Mutations in an antibody Fv against leucine-responsive regulatory protein

The target was the leucine-responsive regulatory protein of Gammaproteobacteria: MELSERVGLSPSATLRRVQDLERKGVIKGYRAVLDNQQMGVGFVAYVSIGLASHSKHAQLGFEEHVRFVDQVVECHNITGSNEYLLRVETQDLAAYKAFHADVLGECEHVKAITTMVVMDTPKDER

The starting Fv, numbered sequentially along its heavy and light chains, was: VH: EVQLLESGGGLVQPGGSLRLSCAASGFSFDVYPMSWVRQAPGKGLEWVSAITSLSRRIYYADSVKGRFTISRDNSKNTLYLQMNSLRAEDTAVYYCAKRGFSKRGLSFWGQGTLVTVSS VL: DIQMTQSPSSLSASVGDRVTITCRASQSVLNFFNWYQQKPGKAPKLLIYAGDKLESGVPSRFSGSGSGTDFTLTISSLQPEDFATYYCQQSITLQTTFGQGTKVEIK

Predicted complex (target, then binder):
């Protein structure tokens, strides 16, 4: 209903267009945009990860390592000197320290960890 | 030292309910996926349910879907299994297990708690 | 659903024997594959992870091999404390599955 106002179509015409995009695979899904403060997320960091090896074994090992750790909300294979960029969200710095020590510190493939703490997010249009 | 201590097992009639608890200590509980695995008397291991570190994804074996609910309280370092509509075939020792990293599968197991479902 | 088929279901062996247990997955699990030991009245214990790696504290007489669909657990010289039931497991997802078990008994 809000979308139909923005695109200038009736609600039924808007629904048909959205369904067409979903059928074509242009729309892959939906998710809510949540307020971090209300969800108890007080610490956000981007973490650059360098692996000891560029082998597929090391990459798959790292990706499996973080796959089911919900604190890792994004994992990107990137170019440059390091192999991965993570977005990590935790309750606070103490929780991040536990994540850093237990998740990242227990991964045999990880050689380098650079934590970049998010101070502010003045634009977020993802 | 990693410890997992299950409790809440016992004797219950068919159609009844039980809630299992698993108290965890000696590791950072909130970063590890957790699982329940059961073993009927004299039988093999059967995976029951799993939950991710912050409960964002939850999985059940087909044999328990709709009847069992896995949950966790990370502030209390405790894993739960709510079992409803119990059947005789649910009789088993129920193990709490921690998923390890580096392809270790279920790296640490509690001692289990016995659930008996009979008239 | 990935089925794990273990062979044999039981075996009898003497102390000092070489024992081989096999496990076959219904589809490739790469090396997301583990072996567990369970003694009567005890919880299972991880022996081998990632197909061929020994968990800490596991004696070197245990070894694992294989990848993809076919995996083998070998005990090179069976000891009295090795009489137990052994389970294979795929761990490629959280919806893990176990083989039916292999009971190793004293001959």
């Amino acid at each position: 209903m809000e979308l139909s106002e923005r695109v200038g179509l009736s609600p039924s015409a808007t629904l048909r267009r959205v369904q067409d995009l979903e059928r074509k695979g242009v729309i892959k899904g939906y998710r809510a945009v949540l307020d971090n403060q209300q969800m108890g997320v007080g610490f956000v960091a981007y973490v650059s990860i360098g692996l000891a090896s560029h082998s597929k074994h090391a990459q798959l090992g790292f990706e499996e390592h973080v796959r089911f750790v919900d604190q890792v909300v994004e994992c990107h294979n990137i170019t440059g000197s390091n192999e991965y960029l993570l977005r990590v969200e935790t309750q606070d710095l103490a929780a991040y320290k536990a994540f850093h020590a237990d998740v990242l510190g227990e991964c045999e493939h990880v050689k380098a960890i650079t934590t970049m703490v998010v101070m502010d997010t003045p634009k977020d249009e993802r | 030292e990693v410890q997992l201590l299950e409790s809440g097992g016992g004797l219950v009639q068919p159609g009844g309910s039980l809630r299992l608890s698993c108290a965890a200590s000696g590791f950072s509980f909130d970063v590890y996926p957790m699982s329940w695995v059961r073993q009927a008397p004299g039988k093999g291991l059967e995976w029951v349910s799993a939950i991710t570190s912050l409960s964002r994804r939850i999985y059940y074996a087909d044999s328990v879907k709709g009847r069992f609910t896995i949950s966790r309280d990370n502030s209390k370092n405790t894993l739960y299994l709510q079992m409803n509509s119990l059947r005789a075939e649910d009789t088993a020792v129920y193990y709490c297990a921690k998923r390890g990293f580096s392809k270790r599968g279920l790296s640490f197991w509690g001692q289990g708690t016995l659930v008996t479902v009979s008239s | 659903d990935i089925q794990m088929t273990q062979s044999p279901s039981s075996l009898s062996a003497s102390v000092g024997d070489r024992v081989t247990i096999t496990c076959r997955a219904s589809q490739s699990v790469l090396n997301f594959f583990n072996w567990y030991q369970q003694k009567p009245g005890k919880a299972p214990k991880l022996l081998i992870y990632a197909g061929d790696k020994l968990e800490s504290g596991v004696p070197s007489r245990f070894s694992g091999s294989g990848s993809g669909t076919d995996f083998t657990l070998t005990i090179s010289s069976l000891q009295p404390e090795d009489f137990a039931t052994y389970y294979c497991q795929q761990s490629i997802t959280l919806q893990t599955t176990f083989g039916q078990g292999t009971k190793v008994e004293i001959k």

Nothing was measured in a laboratory; every structure and effect here is a computed prediction.

After heavy F101->L, the predicted affinity for the target was higher. The CDR-H3 leucine lay against target H65, V69 and V103, as the phenylalanine had, and may have fitted this largely nonpolar patch more easily. Heavy S102 gained a hydrogen bond to target H65 and heavy R104 a salt bridge to target E64, which light F32 no longer touched. The mutation was kept.

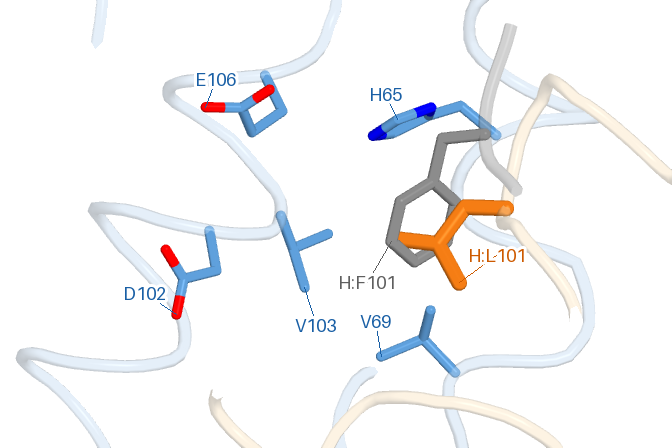
Heavy F101->L, with the old side chain gray, the new one orange, and target H65, V69, D102, V103 and E106 blue. Each close-up shows one of several predicted models, with close polar atoms joined by dashes; some don't hold up in repeat predictions, and the text doesn't count them.

The variant with heavy L54->I and Y59->F was predicted to bind more weakly than the best design so far. The isoleucine, which branches nearer the backbone, still held target D70 but lost Q71, and a faint contact between heavy 59 and target F68 disappeared. Neither mutation was kept.

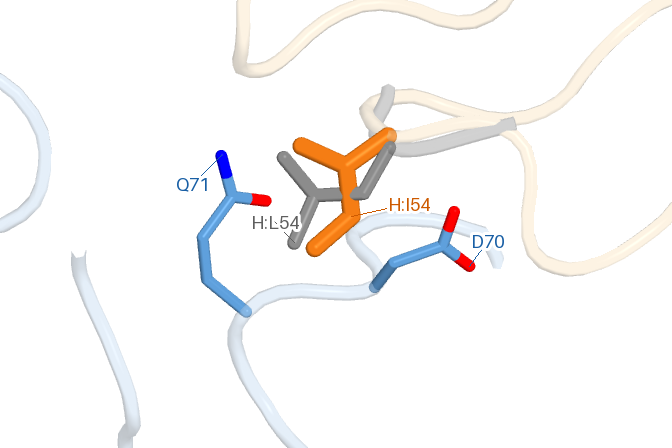
Heavy L54->I beside target D70 and Q71.

Light F32->Y with I92->V seemed to leave the computed affinity higher. The tyrosine, with its added hydroxyl, hydrogen-bonded to target E64 and rested against it, while the valine backbone bonded to target R67. Heavy K103 replaced heavy R104 against E64, without the salt bridge. Both mutations were carried forward.

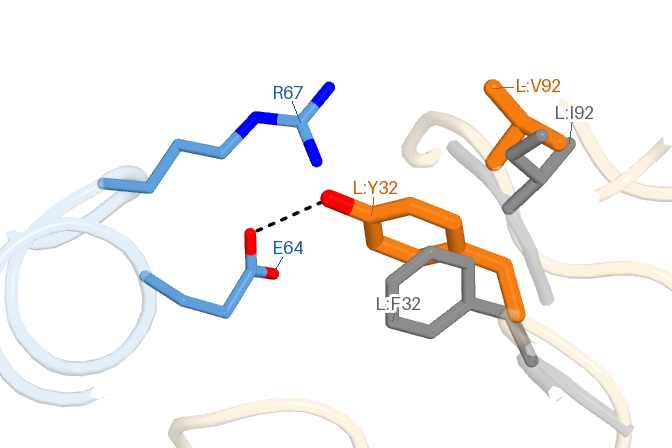
Light F32->Y and I92->V with target E64 and R67.

For heavy Y59->Q, R99->A and S102->D with light Y32->N, the predicted verdict was destabilized binding. Heavy 59 and 99 lost target F68, heavy 102 lost its bond to target H65, and the short asparagine only grazed target E64. Any of these losses could have contributed.

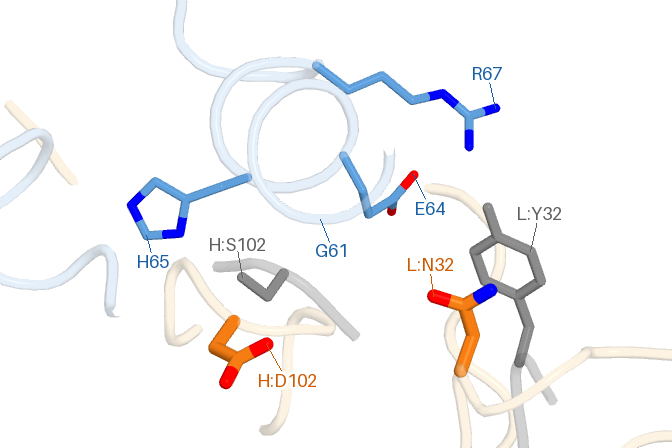
Heavy S102->D and light Y32->N near target E64, H65 and R67.

When heavy D30->F and S102->G were introduced into the best design so far, predicted binding held steady. The phenylalanine kept a backbone bond to target Q71 and added packing against Q71, A95 and A98, while the glycine gave up the bond to target H65. A gain may have offset a loss, and the pair was not adopted.

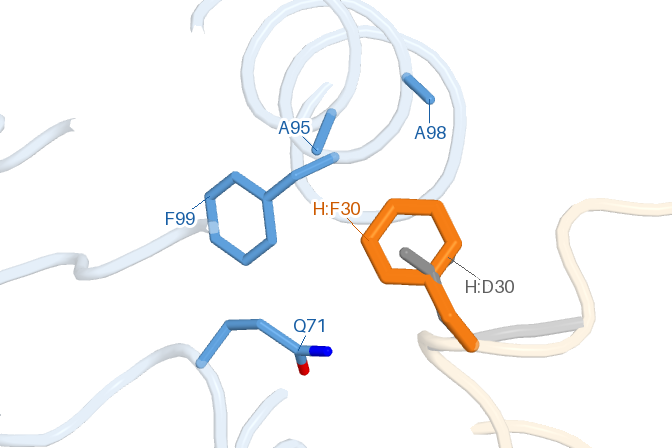
Heavy D30->F with target Q71, A95, A98 and F99.

Under heavy T52->N and light L94->F, modelled binding was severely impaired. Both original residues had touched target F68, and the threonine had hydrogen-bonded to target D70. The larger replacements may have crowded this loop, but the complex was too uncertain to show it.

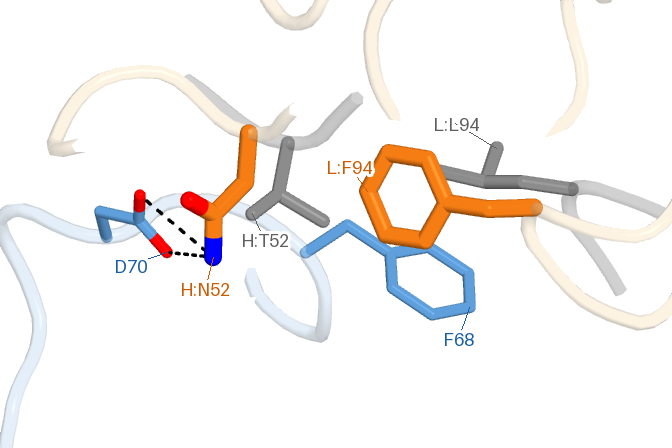
Heavy T52->N and light L94->F by target F68 and D70.

After heavy S102->H alone, the predicted affinity was far lower. The histidine still bonded to target H65 and also reached E106, C107 and E108, but neighbouring heavy L101 came away from target V69 and V103. The added contacts apparently could not repay the lost hydrophobic packing.

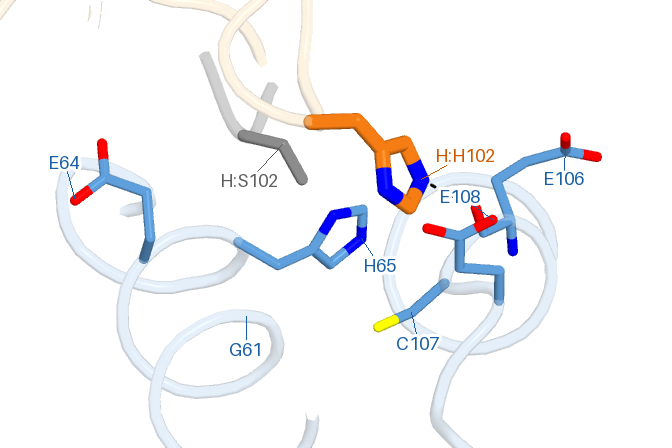
Heavy S102->H among target H65, E106, C107 and E108.

The design with heavy S55->T and L101->E was expected to be a much weaker binder than the best design so far, and could not be placed reliably. The serine backbone had bonded to target D70, and the leucine had covered target H65, V69 and V103. Burying a carboxylate against valines is generally costly, although this mutation was not tried alone.

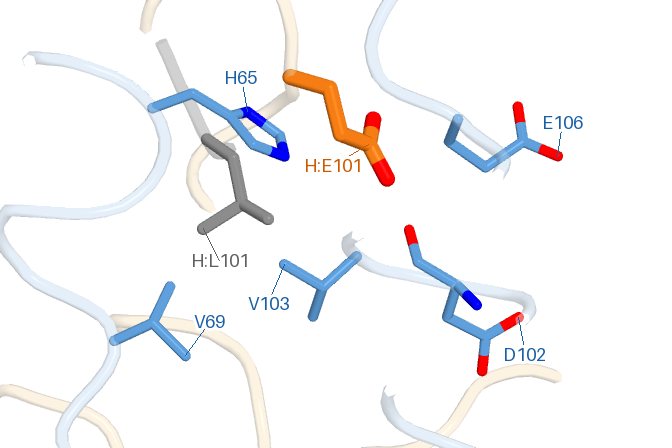
Heavy L101->E near target H65, V69 and V103.

Heavy R56->K appeared to leave the predicted affinity where it was. Lysine preserved the positive charge, the packing and the backbone bond at target D70. An added bond to that residue's backbone brought no evident benefit, and arginine stayed.

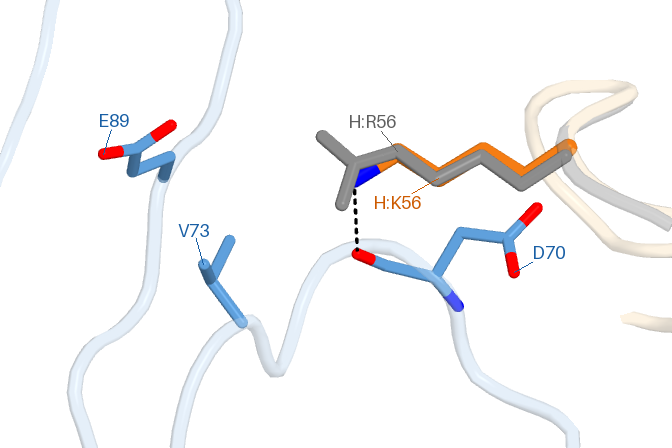
Heavy R56->K with target D70, V73 and E89.

Heavy S28->V, D30->N, L54->H and K103->Y were together computed to be strongly destabilizing for binding. The antibody shifted on the target. Valine could not keep the serine's hydrogen bond to target D102, heavy 30 lost its bond to target Q71, and heavy 103 moved from target E64 to H65. The histidine retained the leucine's contacts, but heavy R99 left target F68.

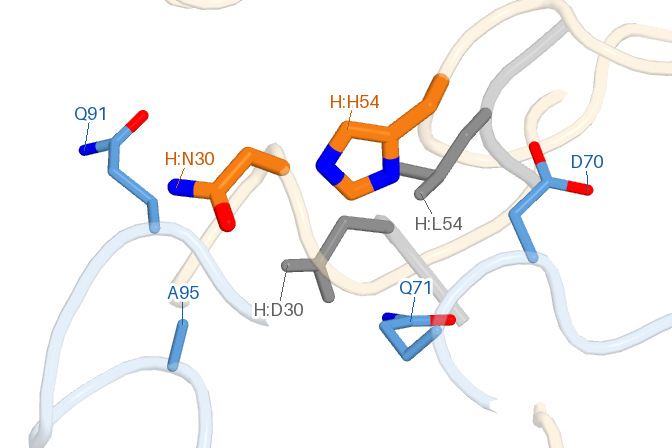
Heavy L54->H and D30->N with target D70, Q71, Q91 and A95.

When heavy Y32->K and R56->K were introduced, predicted binding declined sharply. Heavy 32, previously just brushing target D102, bonded to its backbone and formed a salt bridge with target E106. Meanwhile heavy S53 lost a bond to target D70, heavy R99 left F68 and heavy L101 left V69. Since heavy R56->K alone had been neutral, the other lysine, or the pairing, was the likely cause.

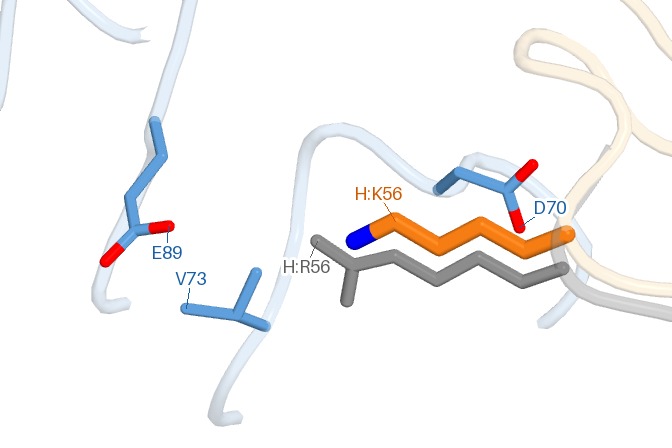
Heavy R56->K beside target D70, V73 and E89.

Computed binding under heavy S53->R and light T93->V was greatly impaired, and no dependable structure emerged. The small serine had hydrogen-bonded to target D70 and Q71, where an arginine may have lacked room. The threonine had only skimmed target R67 and F68, but its share in the loss was unknown.

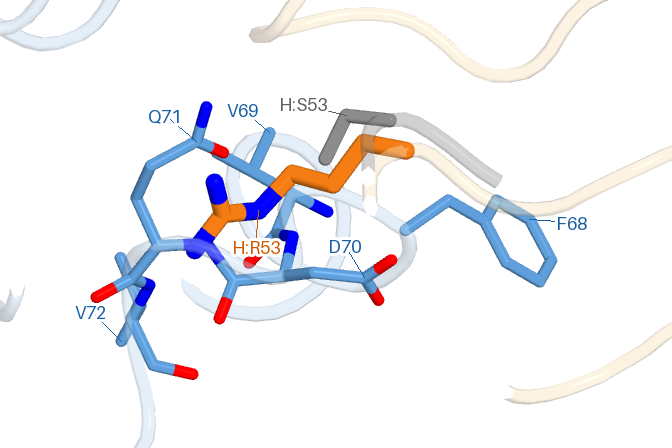
Heavy S53->R, overlaid on the earlier design's pose, with target F68 through V72.

After heavy P33->D, S53->Q, L54->I and R56->S, the expected affinity was much lower, and the binding geometry was unresolved. The proline had lain at the edge of target F68, and the other residues had all bonded to target D70. Disruption of the CDR-H2 grip on this loop was a plausible explanation.

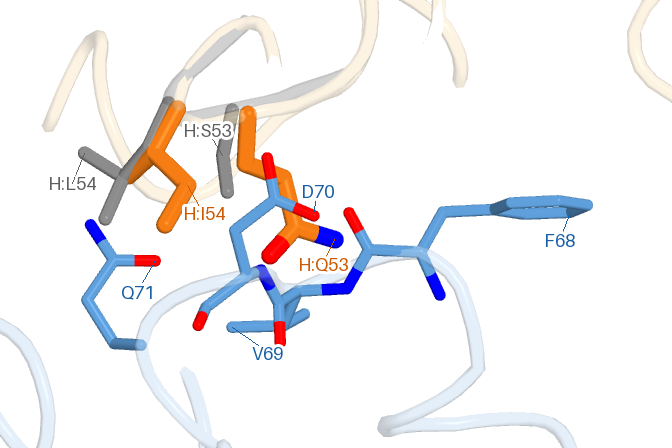
Heavy S53->Q and L54->I, superposed on the earlier design's pose, with target F68 through Q71.

The variant with heavy D30->F and light V92->I was predicted to bind about as well as the best design so far. The phenylalanine again reached target A95 and A98. Isoleucine bonded to target R67 as valine had, consistent with a bond made by the backbone. Neither mutation was retained.

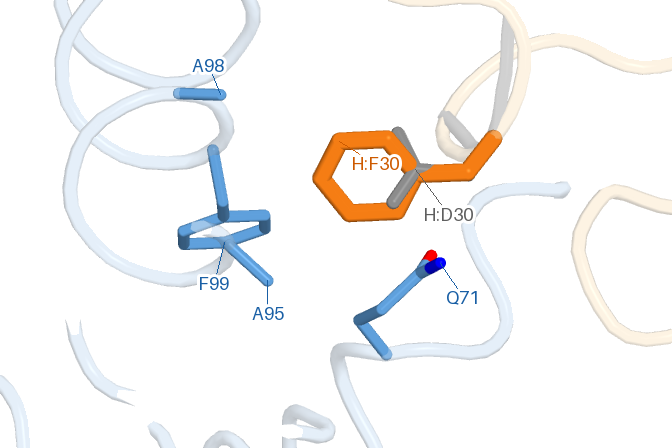
Heavy D30->F near target Q71, A95, A98 and F99.

Heavy D30->F, V31->L and R56->K with light V29->I seemed to leave the predicted affinity higher. The longer leucine kept target F99 and V103 and added A98, while the phenylalanine covered A95 and A98. The lysine held target D70, and light 29 made no lasting target contact. Broader hydrophobic coverage of the helix probably helped, although heavy V31->L was never isolated. All four mutations were carried forward.

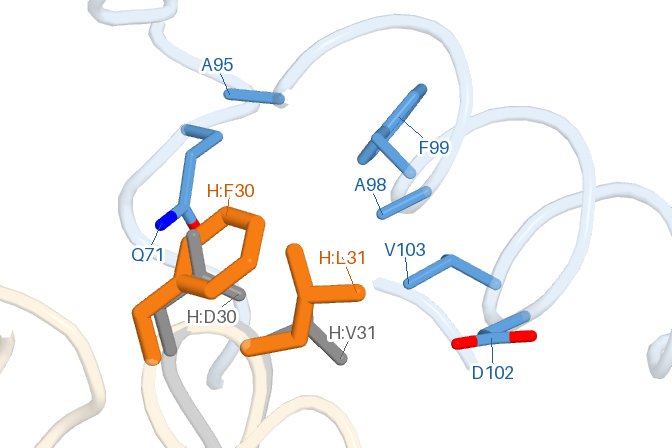
Heavy V31->L and D30->F with target Q71, A95, A98, F99 and V103.

For heavy F30->Y, K56->M and S102->E with light L94->M, the computed verdict was a large destabilization of binding. The tyrosine bonded to the backbone of target A95 but lost A98, and heavy M56 lost the hydrogen bonds to target D70, whereas light M94 kept target F68. The glutamate did not bond to target H65, and heavy L101 lost target V69, as it had beside histidine.

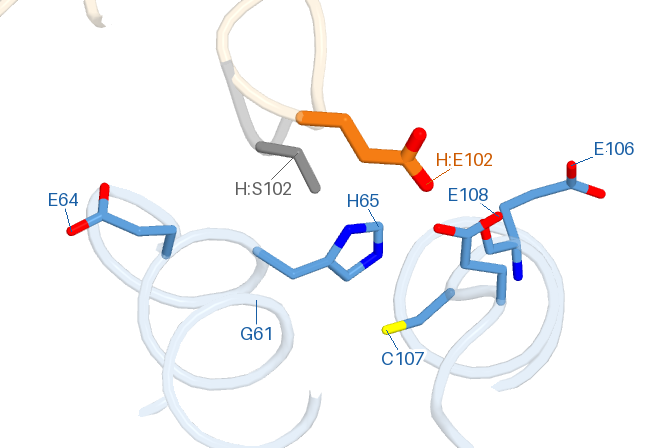
Heavy S102->E among target E64, H65, E106, C107 and E108.

When light T93->G was introduced, modelled binding was essentially unchanged. Both residues made only glancing contact with target R67 and F68, suggesting that this side chain mattered little. Heavy P33 settled against F68 without evident gain, and threonine stayed.

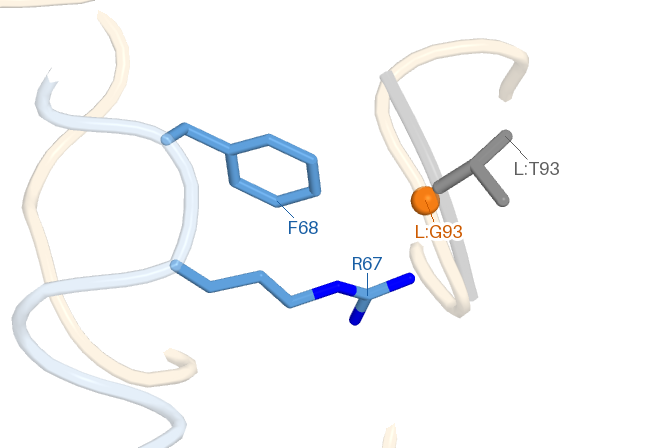
Light T93->G beside target R67 and F68.

The best design overall carried heavy D30->F, V31->L, R56->K and F101->L with light V29->I, F32->Y and I92->V, and was predicted, with a confidently modelled interface, to bind far better than the start: VH: EVQLLESGGGLVQPGGSLRLSCAASGFSFFLYPMSWVRQAPGKGLEWVSAITSLSKRIYYADSVKGRFTISRDNSKNTLYLQMNSLRAEDTAVYYCAKRGLSKRGLSFWGQGTLVTVSS VL: DIQMTQSPSSLSASVGDRVTITCRASQSILNYFNWYQQKPGKAPKLLIYAGDKLESGVPSRFSGSGSGTDFTLTISSLQPEDFATYYCQQSVTLQTTFGQGTKVEIK

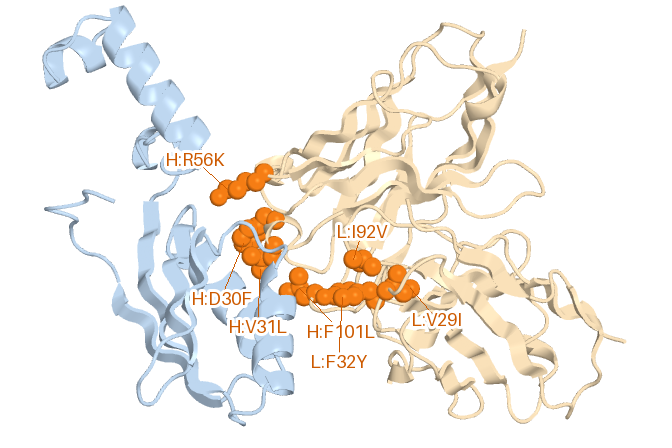
The final complex, with the target pale blue, the binder pale orange and side chains differing from the start as orange spheres.

The predictions favored a binder that gripped the target loop from F68 to Q71 and covered the helices nearby. Heavy T52, S53, L54 and a basic residue at 56 held target D70 and Q71, largely through backbone hydrogen bonds, while heavy R99 and light L94 lay against target F68. Hydrophobic side chains suited the nonpolar surface: heavy F30 and L31 along target A95, A98, F99 and V103, and leucine rather than phenylalanine at heavy 101. Light Y32 supplied a hydrogen bond donor for target E64, and a small serine at heavy 102 served target H65.

The predictions disfavored bulk at heavy 102 and, on the less direct evidence of combined mutations, larger residues at heavy 52 and 53, replacement of heavy L54, and charge at heavy 32 or 101. New polar contacts near target E106 were a poor trade when they came with lost packing around heavy L101.